# Side-chain swaps in a minibinder against a reverse transcriptase-like protein

Target, a reverse transcriptase-like protein: MVELYFDGAVRPSNDDAAVGIFCKNSEGQVIERTFRITAENNHEAEFQAFLKAVELAEELLSQGESVFSFRTDSEAVSLAVEREFAKNKRIQIYFDPAFERFSRLPLAFVKWIPRSENKADRVAKDALNEY

Starting binder: MKSKKDKEEKLTLQLKSNGFKVEVTITSRADEPGVHVHMKGDDVDDRFFFGERKGRRLVKSAIKLAKAQQ

In silico complex, binder last:
């Protein structure tokens, strides 16, 4: 089972944002990924982070992984996955392709976690601070 | 008021997480649409519920993975 933590970080003053991913594969190897993105608010960054996490899961699937535990402190992402739907059209731009690809994974789960337990929080914030 | 004796079906997968064994149990009950998932290992104790449509897809994927492990 792969553990994938994801988070988005936004700069208060502009649309500069970052995605952070902290991943442990089934053998316990750590993979960290960061992405520079644009996002108007924290929700947009969190859904972009979900898409990036799904992309990494697809990469790991091609390497022989088959079960994926996604972990987020975003209640919005967790709820959207549970409902299979995001209401906001600006969020749908990121959620709909992410969820469609997530749904193709052999066995995948999204777990909500407190921010203090989100290992991707530091990864995203460090990436944002490198702007 | 009748009780059905075969109310529960289980499918179990053996996985590895962080180098340790994890057991995933998928349980369906005749009187409840959907499935319960329990992931249990030394450092893992996670529980999920999936509705009928998602549950059927999840069971199908889990059966395929279980066959591939044998």
């Amino acid at each position: 089972m792969v553990e994938l933590y994801f988070d988005g970080a936004v700069r208060p003053s502009n649309d500069d944002a970052a995605v952070g991913i902290f991943c442990k594969n089934s053998e316990g190897q750590v993979i960290e990924r960061t992405f520079r993105i644009t996002a108007e608010n924290n929700h947009e960054a969190e859904f972009q982070a979900f898409l990036k996490a799904v992309e990494l899961a697809e990469e790991l699937l091609s390497q022989g992984e088959s079960v994926f535990s996604f972990r987020t402190d975003s209640e919005a992402v967790s709820l959207a996955v549970e409902r299979e739907f995001a209401k906001n059209k600006r969020i749908q731009i990121y959620f709909d392709p992410a969820f469609e690809r997530f749904s193709r994974l052999p066995l995948a789960f999204v777990k909500w976690i407190p921010r203090s337990e989100n290992k991707a929080d530091r990864v995203a914030k460090d990436a944002l601070n490198e702007y | 008021m009748k009780s059905k004796k075969d109310k529960e079906e289980k499918l179990t997968l053996q996985l590895k997480s962080n180098g340790f064994k994890v057991e995933v149990t998928i349980t369906s009950r005749a009187d409840e649409p959907g499935v319960h998932v329990h992931m249990k290992g030394d450092d893992v104790d996670d529980r999920f519920f999936f509705g009928e449509r998602k549950g059927r897809r999840l069971v199908k994927s889990a059966i395929k993975l279980a066959k591939a492990q044998q």

All structures and outcomes described here are computed predictions, and none is an experimental measurement.

## V22L

V22L seems to leave predicted affinity intact. On the binder's second strand, valine makes no lasting target contact, whereas the longer leucine reaches target Met1. Binder Phe48 meanwhile loses touch with target Lys111, perhaps offsetting the gain. The starting binder remains the parent, the best design so far.

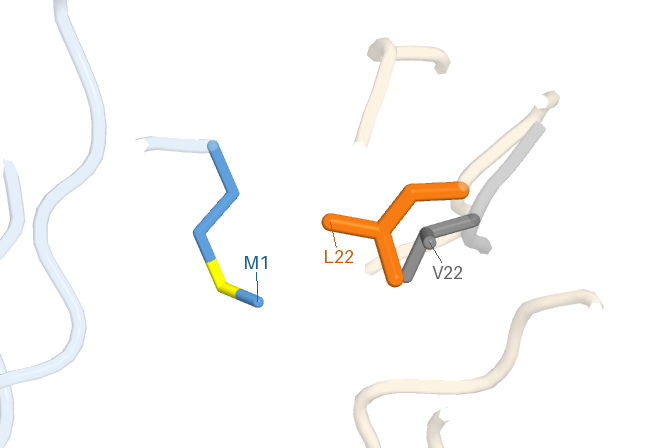
V22L beside target Met1, with the old side chain gray, the new one orange and the target residue blue. Throughout, dashed lines are the polar contacts of just the one model drawn; only those that persist from model to model count as bonds in the text.

## V37A

With V37A in place, the binder is predicted to bind about as well as the parent, which is retained. Both side chains touch target Phe109 from the third strand, suggesting that valine's extra bulk is dispensable.

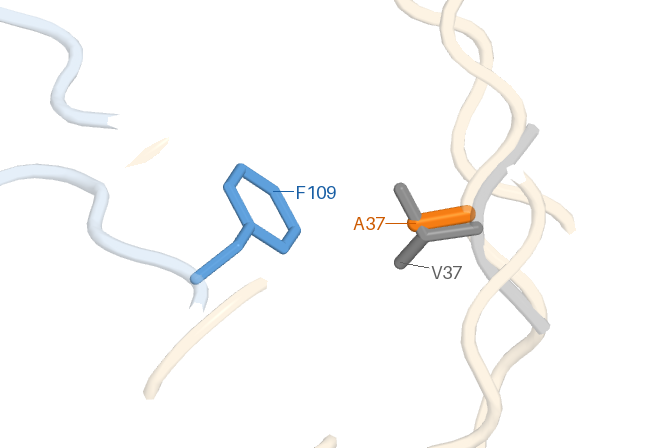
V37A beside target Phe109.

## N18D and F50Y

Following N18D and F50Y, modelled binding is essentially unaltered. In a binder loop, Asp18 adds a salt bridge to target Lys24, while binder Lys16 loses one to target Glu27. On the fourth strand, tyrosine meets target Phe109 as phenylalanine does. Neither swap is kept.

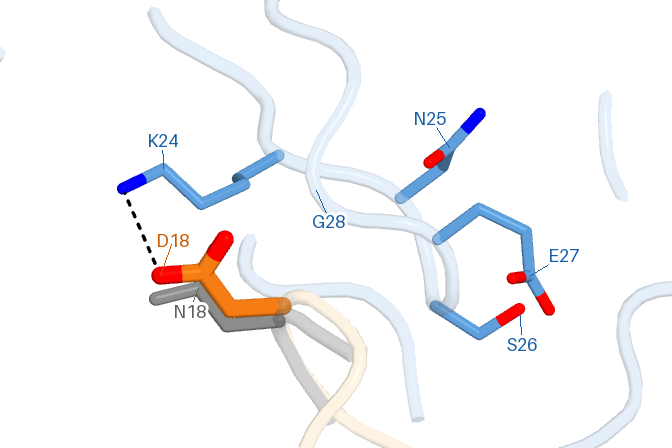
N18D with target Lys24 through Gly28.

## L13K and K16Y

The L13K/K16Y design looks like a worse binder than the parent in the prediction and is dropped. On the parent's first strand, Leu13 grazes target Leu107, and Lys16 pairs with target Glu27. Placing charge near leucine or removing the salt bridge could be costly, but no reliable pose emerges to distinguish them.

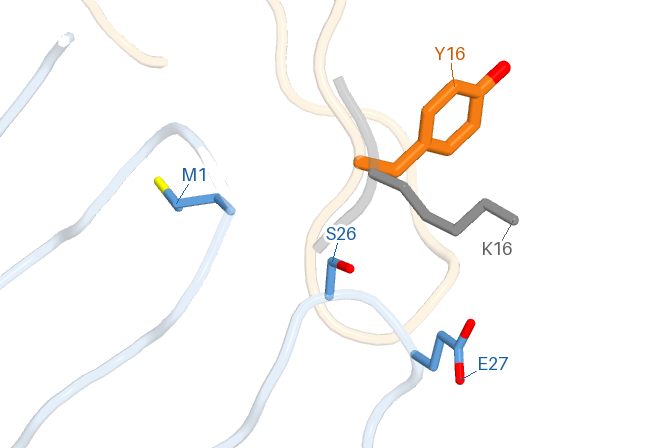
K16Y with target Met1, Ser26 and Glu27.

## F48R and K54H

Together, F48R and K54H are expected to weaken binding, so the parent stands. Its Phe48 lies against target Phe109 and Lys111, and its Lys54, on the second helix, pairs with target Glu84. Arginine might repel Lys111, and mostly neutral histidine might forfeit the ion pair, although the new pose is uncertain.

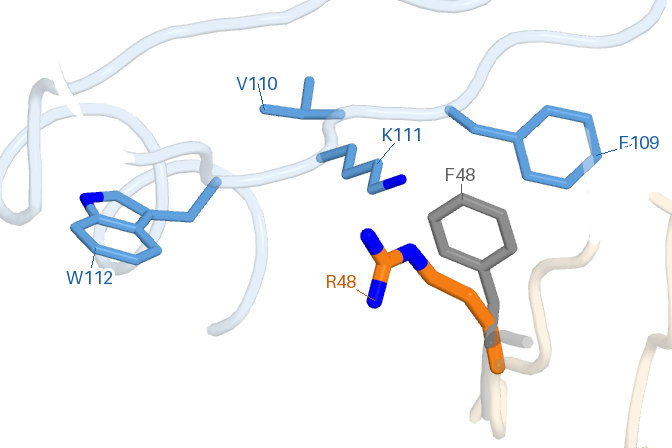
F48R, overlaid on the parent's pose, with target Phe109 through Trp112.

## F20K and V22L

Built from the parent, the F20K/V22L design is the stronger predicted binder and replaces it. Binder Leu22 again reaches target Met1. Since V22L alone is neutral, the gain appears to require F20K, by itself or in combination. Neither residue at this second-strand position contacts the target steadily, so the contacts leave the benefit unexplained.

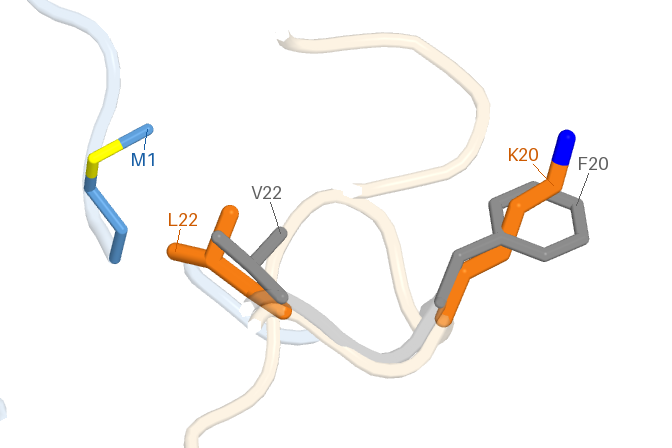
F20K and V22L with target Met1.

## D46N

D46N seems to diminish predicted affinity and is not kept. Asp46, on the binder's fourth strand, forms salt bridges with target Arg71 and Lys111. Asparagine is similar in size but uncharged, suggesting that the charge helps in this parent's arrangement. The variant cannot be placed with confidence.

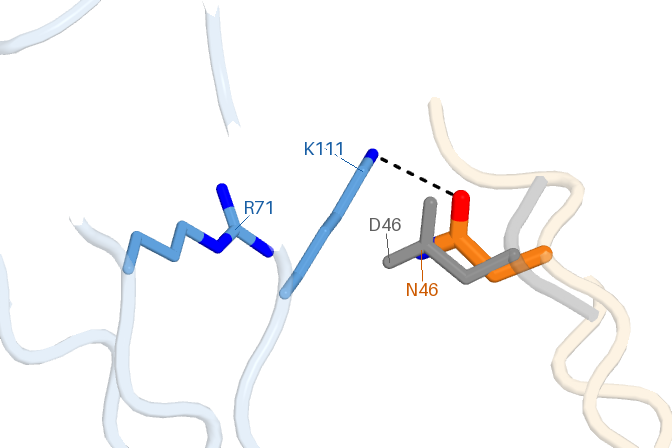
D46N with target Arg71 and Lys111.

## S17Q and R53E

With S17Q and R53E in place, predicted binding is far worse, and both are discarded. The parent's Ser17 touches target Met1 and hydrogen-bonds to target Glu3, while its helical Arg53 pairs with target Glu84. Glutamine may crowd the first site and glutamate may be repelled at the second, but there is no dependable pose to check.

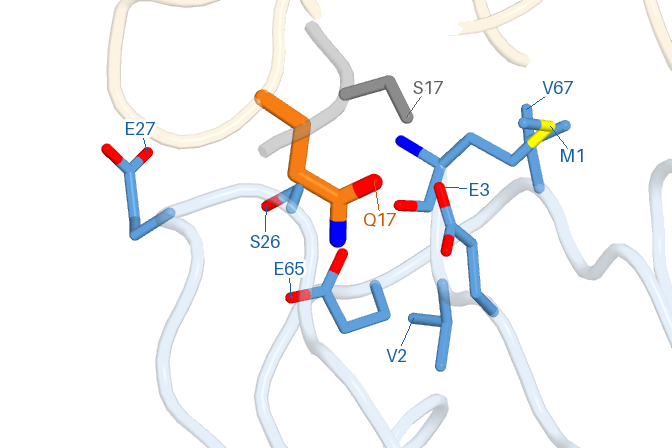
S17Q, overlaid on the parent's pose, with target residues including Met1, Glu3 and Val67.

## V44H and F50W

Following V44H and F50W, computed binding is sharply reduced, and the parent stays. Its Val44 and Phe50, both on the fourth strand, rest against target Met1 and Phe109, respectively. These nonpolar contacts may not accommodate polar histidine or bulky tryptophan. The pose is unresolved, and neither swap can be blamed individually.

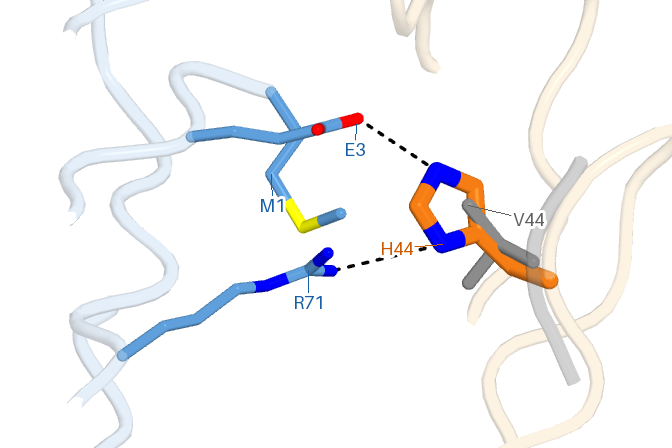
V44H with target Met1, Glu3 and Arg71.

## F48Y

The F48Y design looks like a better binder in the prediction and becomes the parent. The ring, now bearing a hydroxyl, stays against target Phe109 but leaves target Lys111, and binder Arg53 loses its salt bridge to target Glu84. These losses do not account for the improvement.

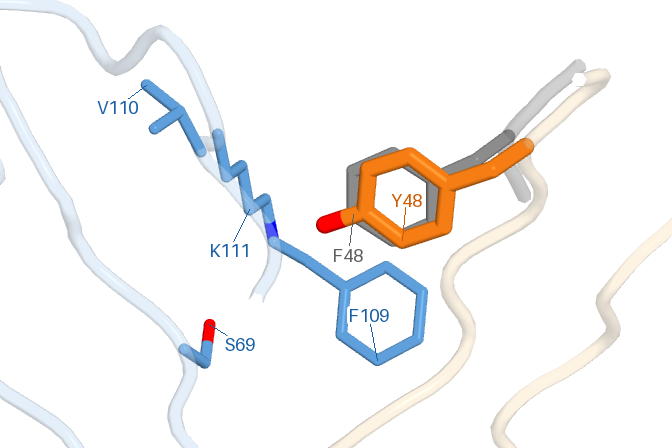
F48Y with target Ser69, Phe109, Val110 and Lys111.

## K54Q

K54Q is expected to improve binding greatly and is carried forward. Lysine engages target Glu84 and the Glu82 backbone, whereas glutamine lies against target Phe109 and hydrogen-bonds to the Val110 backbone. The pose shifts: binder Lys16 leaves target Met1 and Glu27 for Ser66, and binder Ser17 gains hydrogen bonds to target Glu65 and Ser66. Replacing the positive charge may free the helix to settle beside the target strand.

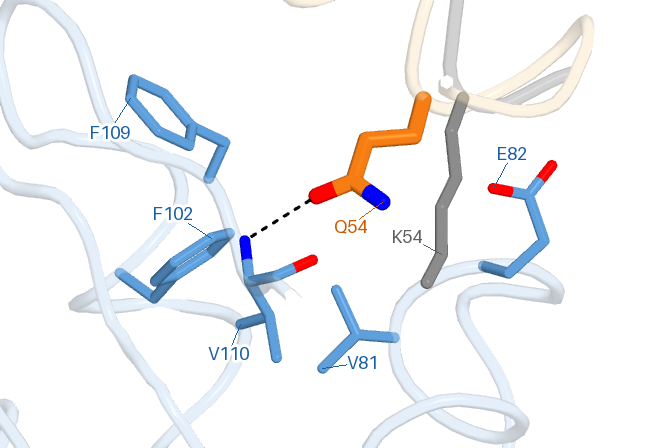
K54Q, with the old binder overlaid on the new pose, near target Glu82, Phe109 and Val110.

## L15V and R57M

Derived from this parent, the L15V/R57M design is predicted to be neither stronger nor weaker and is set aside. Binder position 15 only brushes the target with either residue. On the binder helix, Met57 trades arginine's salt bridge to target Glu84 and contact with Phe99 for target Phe102, possibly an even exchange.

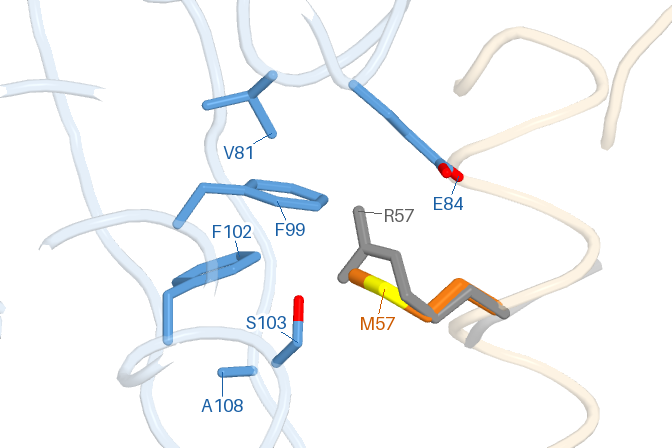
R57M with target residues including Glu84, Phe99 and Phe102.

## V24A and D46A

V24A with D46A seems to preserve predicted affinity, leaving the parent unchanged. Binder position 24 has no persistent target contact either way. Ala46 gives up a salt bridge to target Arg71 but also removes a negative charge near target Glu3. These effects may cancel in the shifted pose, which could explain the contrast with D46N.

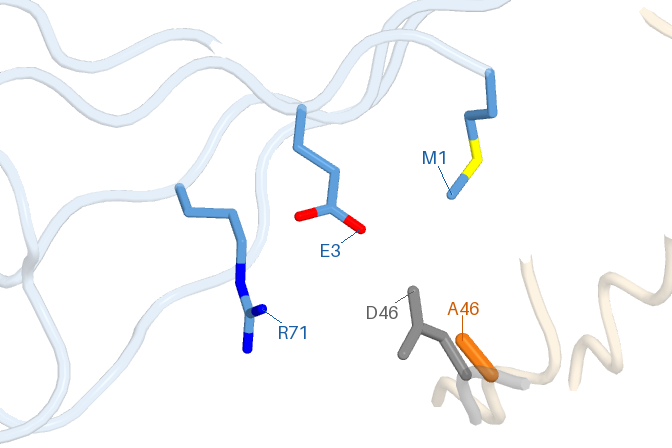
D46A with target Met1, Glu3 and Arg71.

## F50V and S61M

With F50V and S61M in place, the binder is predicted to bind far worse, and neither is retained. Binder Val50 still touches target Phe109, while helical position 61 moves from target Leu107 to Pro106. Binder Lys16 and Ser17 lose hydrogen bonds to target Ser66. A smaller strand residue, a larger helix residue or both may disturb the seating.

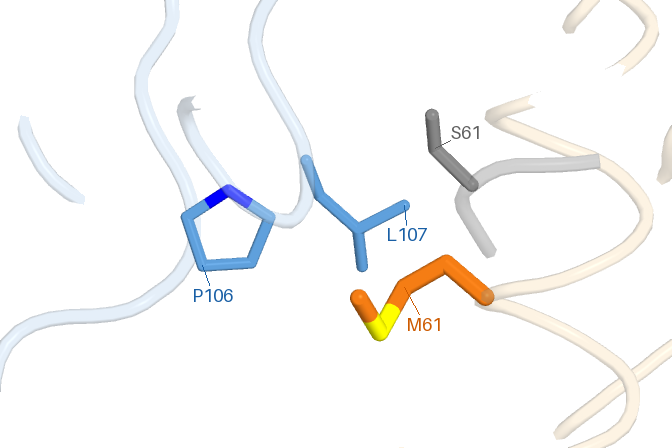
S61M with target Pro106 and Leu107.

## N18D and Q54E

Following N18D and Q54E, modelled binding is about the same, and the parent stands. Binder Asp18 keeps the backbone hydrogen bond to target Gly64 but sits near acidic target Glu27 and Glu65. Binder Glu54 only skims the target, losing the bond to target Val110. That bond therefore seems insufficient to explain the benefit of K54Q.

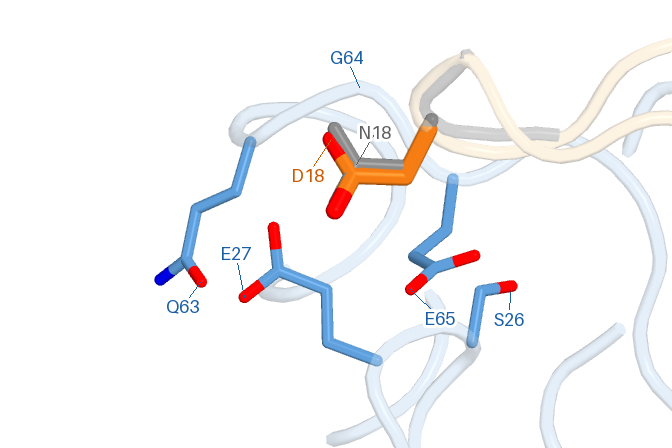
N18D with target residues including Glu27, Gly64 and Glu65.

## Y48F and F50L

The Y48F/F50L design looks like a better binder in the model and becomes the parent. Both positions still meet target Phe109, although binder Phe48 lacks tyrosine's hydrogen bonds to target Ser69 and Arg71. Binder Asp46 regains its salt bridge to target Lys111 and escapes target Glu3. Better charge pairing may contribute, but neither swap can be credited alone.

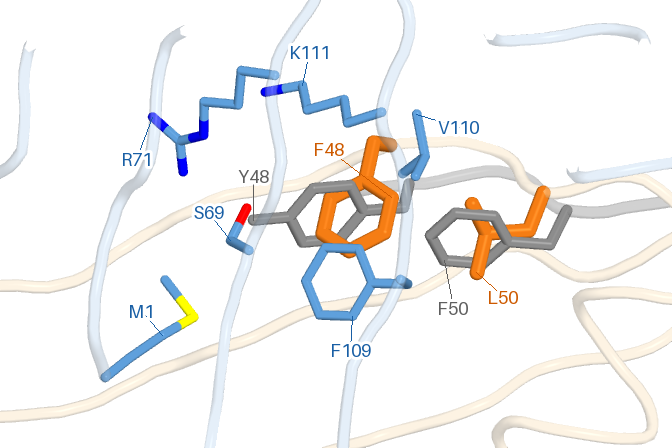
Y48F and F50L with target residues including Ser69, Arg71, Phe109 and Lys111.

## Q54V and R57K

Q54V with R57K is expected to weaken binding, and the pair is rejected. Binder Val54 touches target Glu82 but loses glutamine's contacts with target Phe109 and Val110. Binder Lys57 preserves the salt bridge to target Glu84 without arginine's hydrogen bond to Ser103. Binder Leu50 also leaves Phe109, so the cost may be spread across several sites.

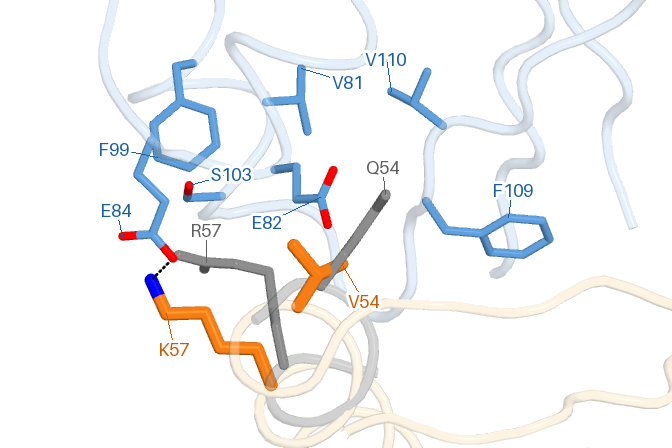
Q54V and R57K with target residues including Glu82, Glu84, Ser103 and Val110.

## S17H and F48Y

Built from the same parent, the S17H/F48Y design is much the weaker predicted binder and is dropped. Binder His17 still bonds to target Glu65 and Ser66 but loses serine's bond to the Val67 backbone, and binder Asn18 detaches from target Gly64. Binder Tyr48 retains phenylalanine's contacts, while binder Asp46 again approaches target Glu3. Crowding by histidine and charge repulsion are both plausible causes.

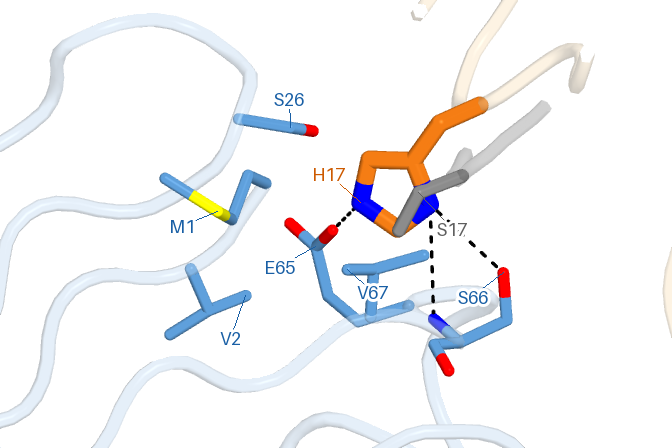
S17H with target residues including Glu65, Ser66 and Val67.

## F20K, V22L, F50L and K54Q combined

The best design overall is the one produced by Y48F/F50L. It carries F20K, V22L, F50L and K54Q relative to the start and is predicted to bind far better, with a confidently modelled interface.

Final binder: MKSKKDKEEKLTLQLKSNGKKLEVTITSRADEPGVHVHMKGDDVDDRFFLGERQGRRLVKSAIKLAKAQQ

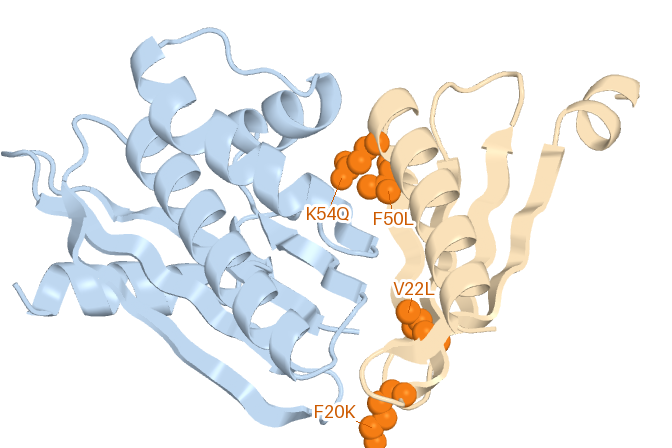
The final complex, with the target pale blue, the binder pale orange and side chains that differ from the start as orange spheres.

The predictions favor a nonpolar center, with binder Met39, Phe48 and Leu50 around target Phe109. Beside it, binder Leu22 and Val44 cover target Met1, and binder Leu58, Ser61 and Leu65 meet target Leu107. Position 48 accepts phenylalanine or tyrosine depending on context, and position 54 does much better with glutamine than lysine.

At the edges, the favored binder has a small Ser17 hydrogen-bonding along target Glu65 to Val67, Asp46 facing target Arg71 and Lys111, and Arg57 facing target Glu84, although the last two are replaceable in some designs. Lysine is preferred to phenylalanine at binder position 20 alongside Leu22.

The predictions argue against Asn46, at least in the earlier pose. Less certainly, because the swaps come in pairs, they disfavor bulk at binder positions 17 and 61, arginine at 48, tryptophan or valine at 50, glutamate at 53 and valine at 54.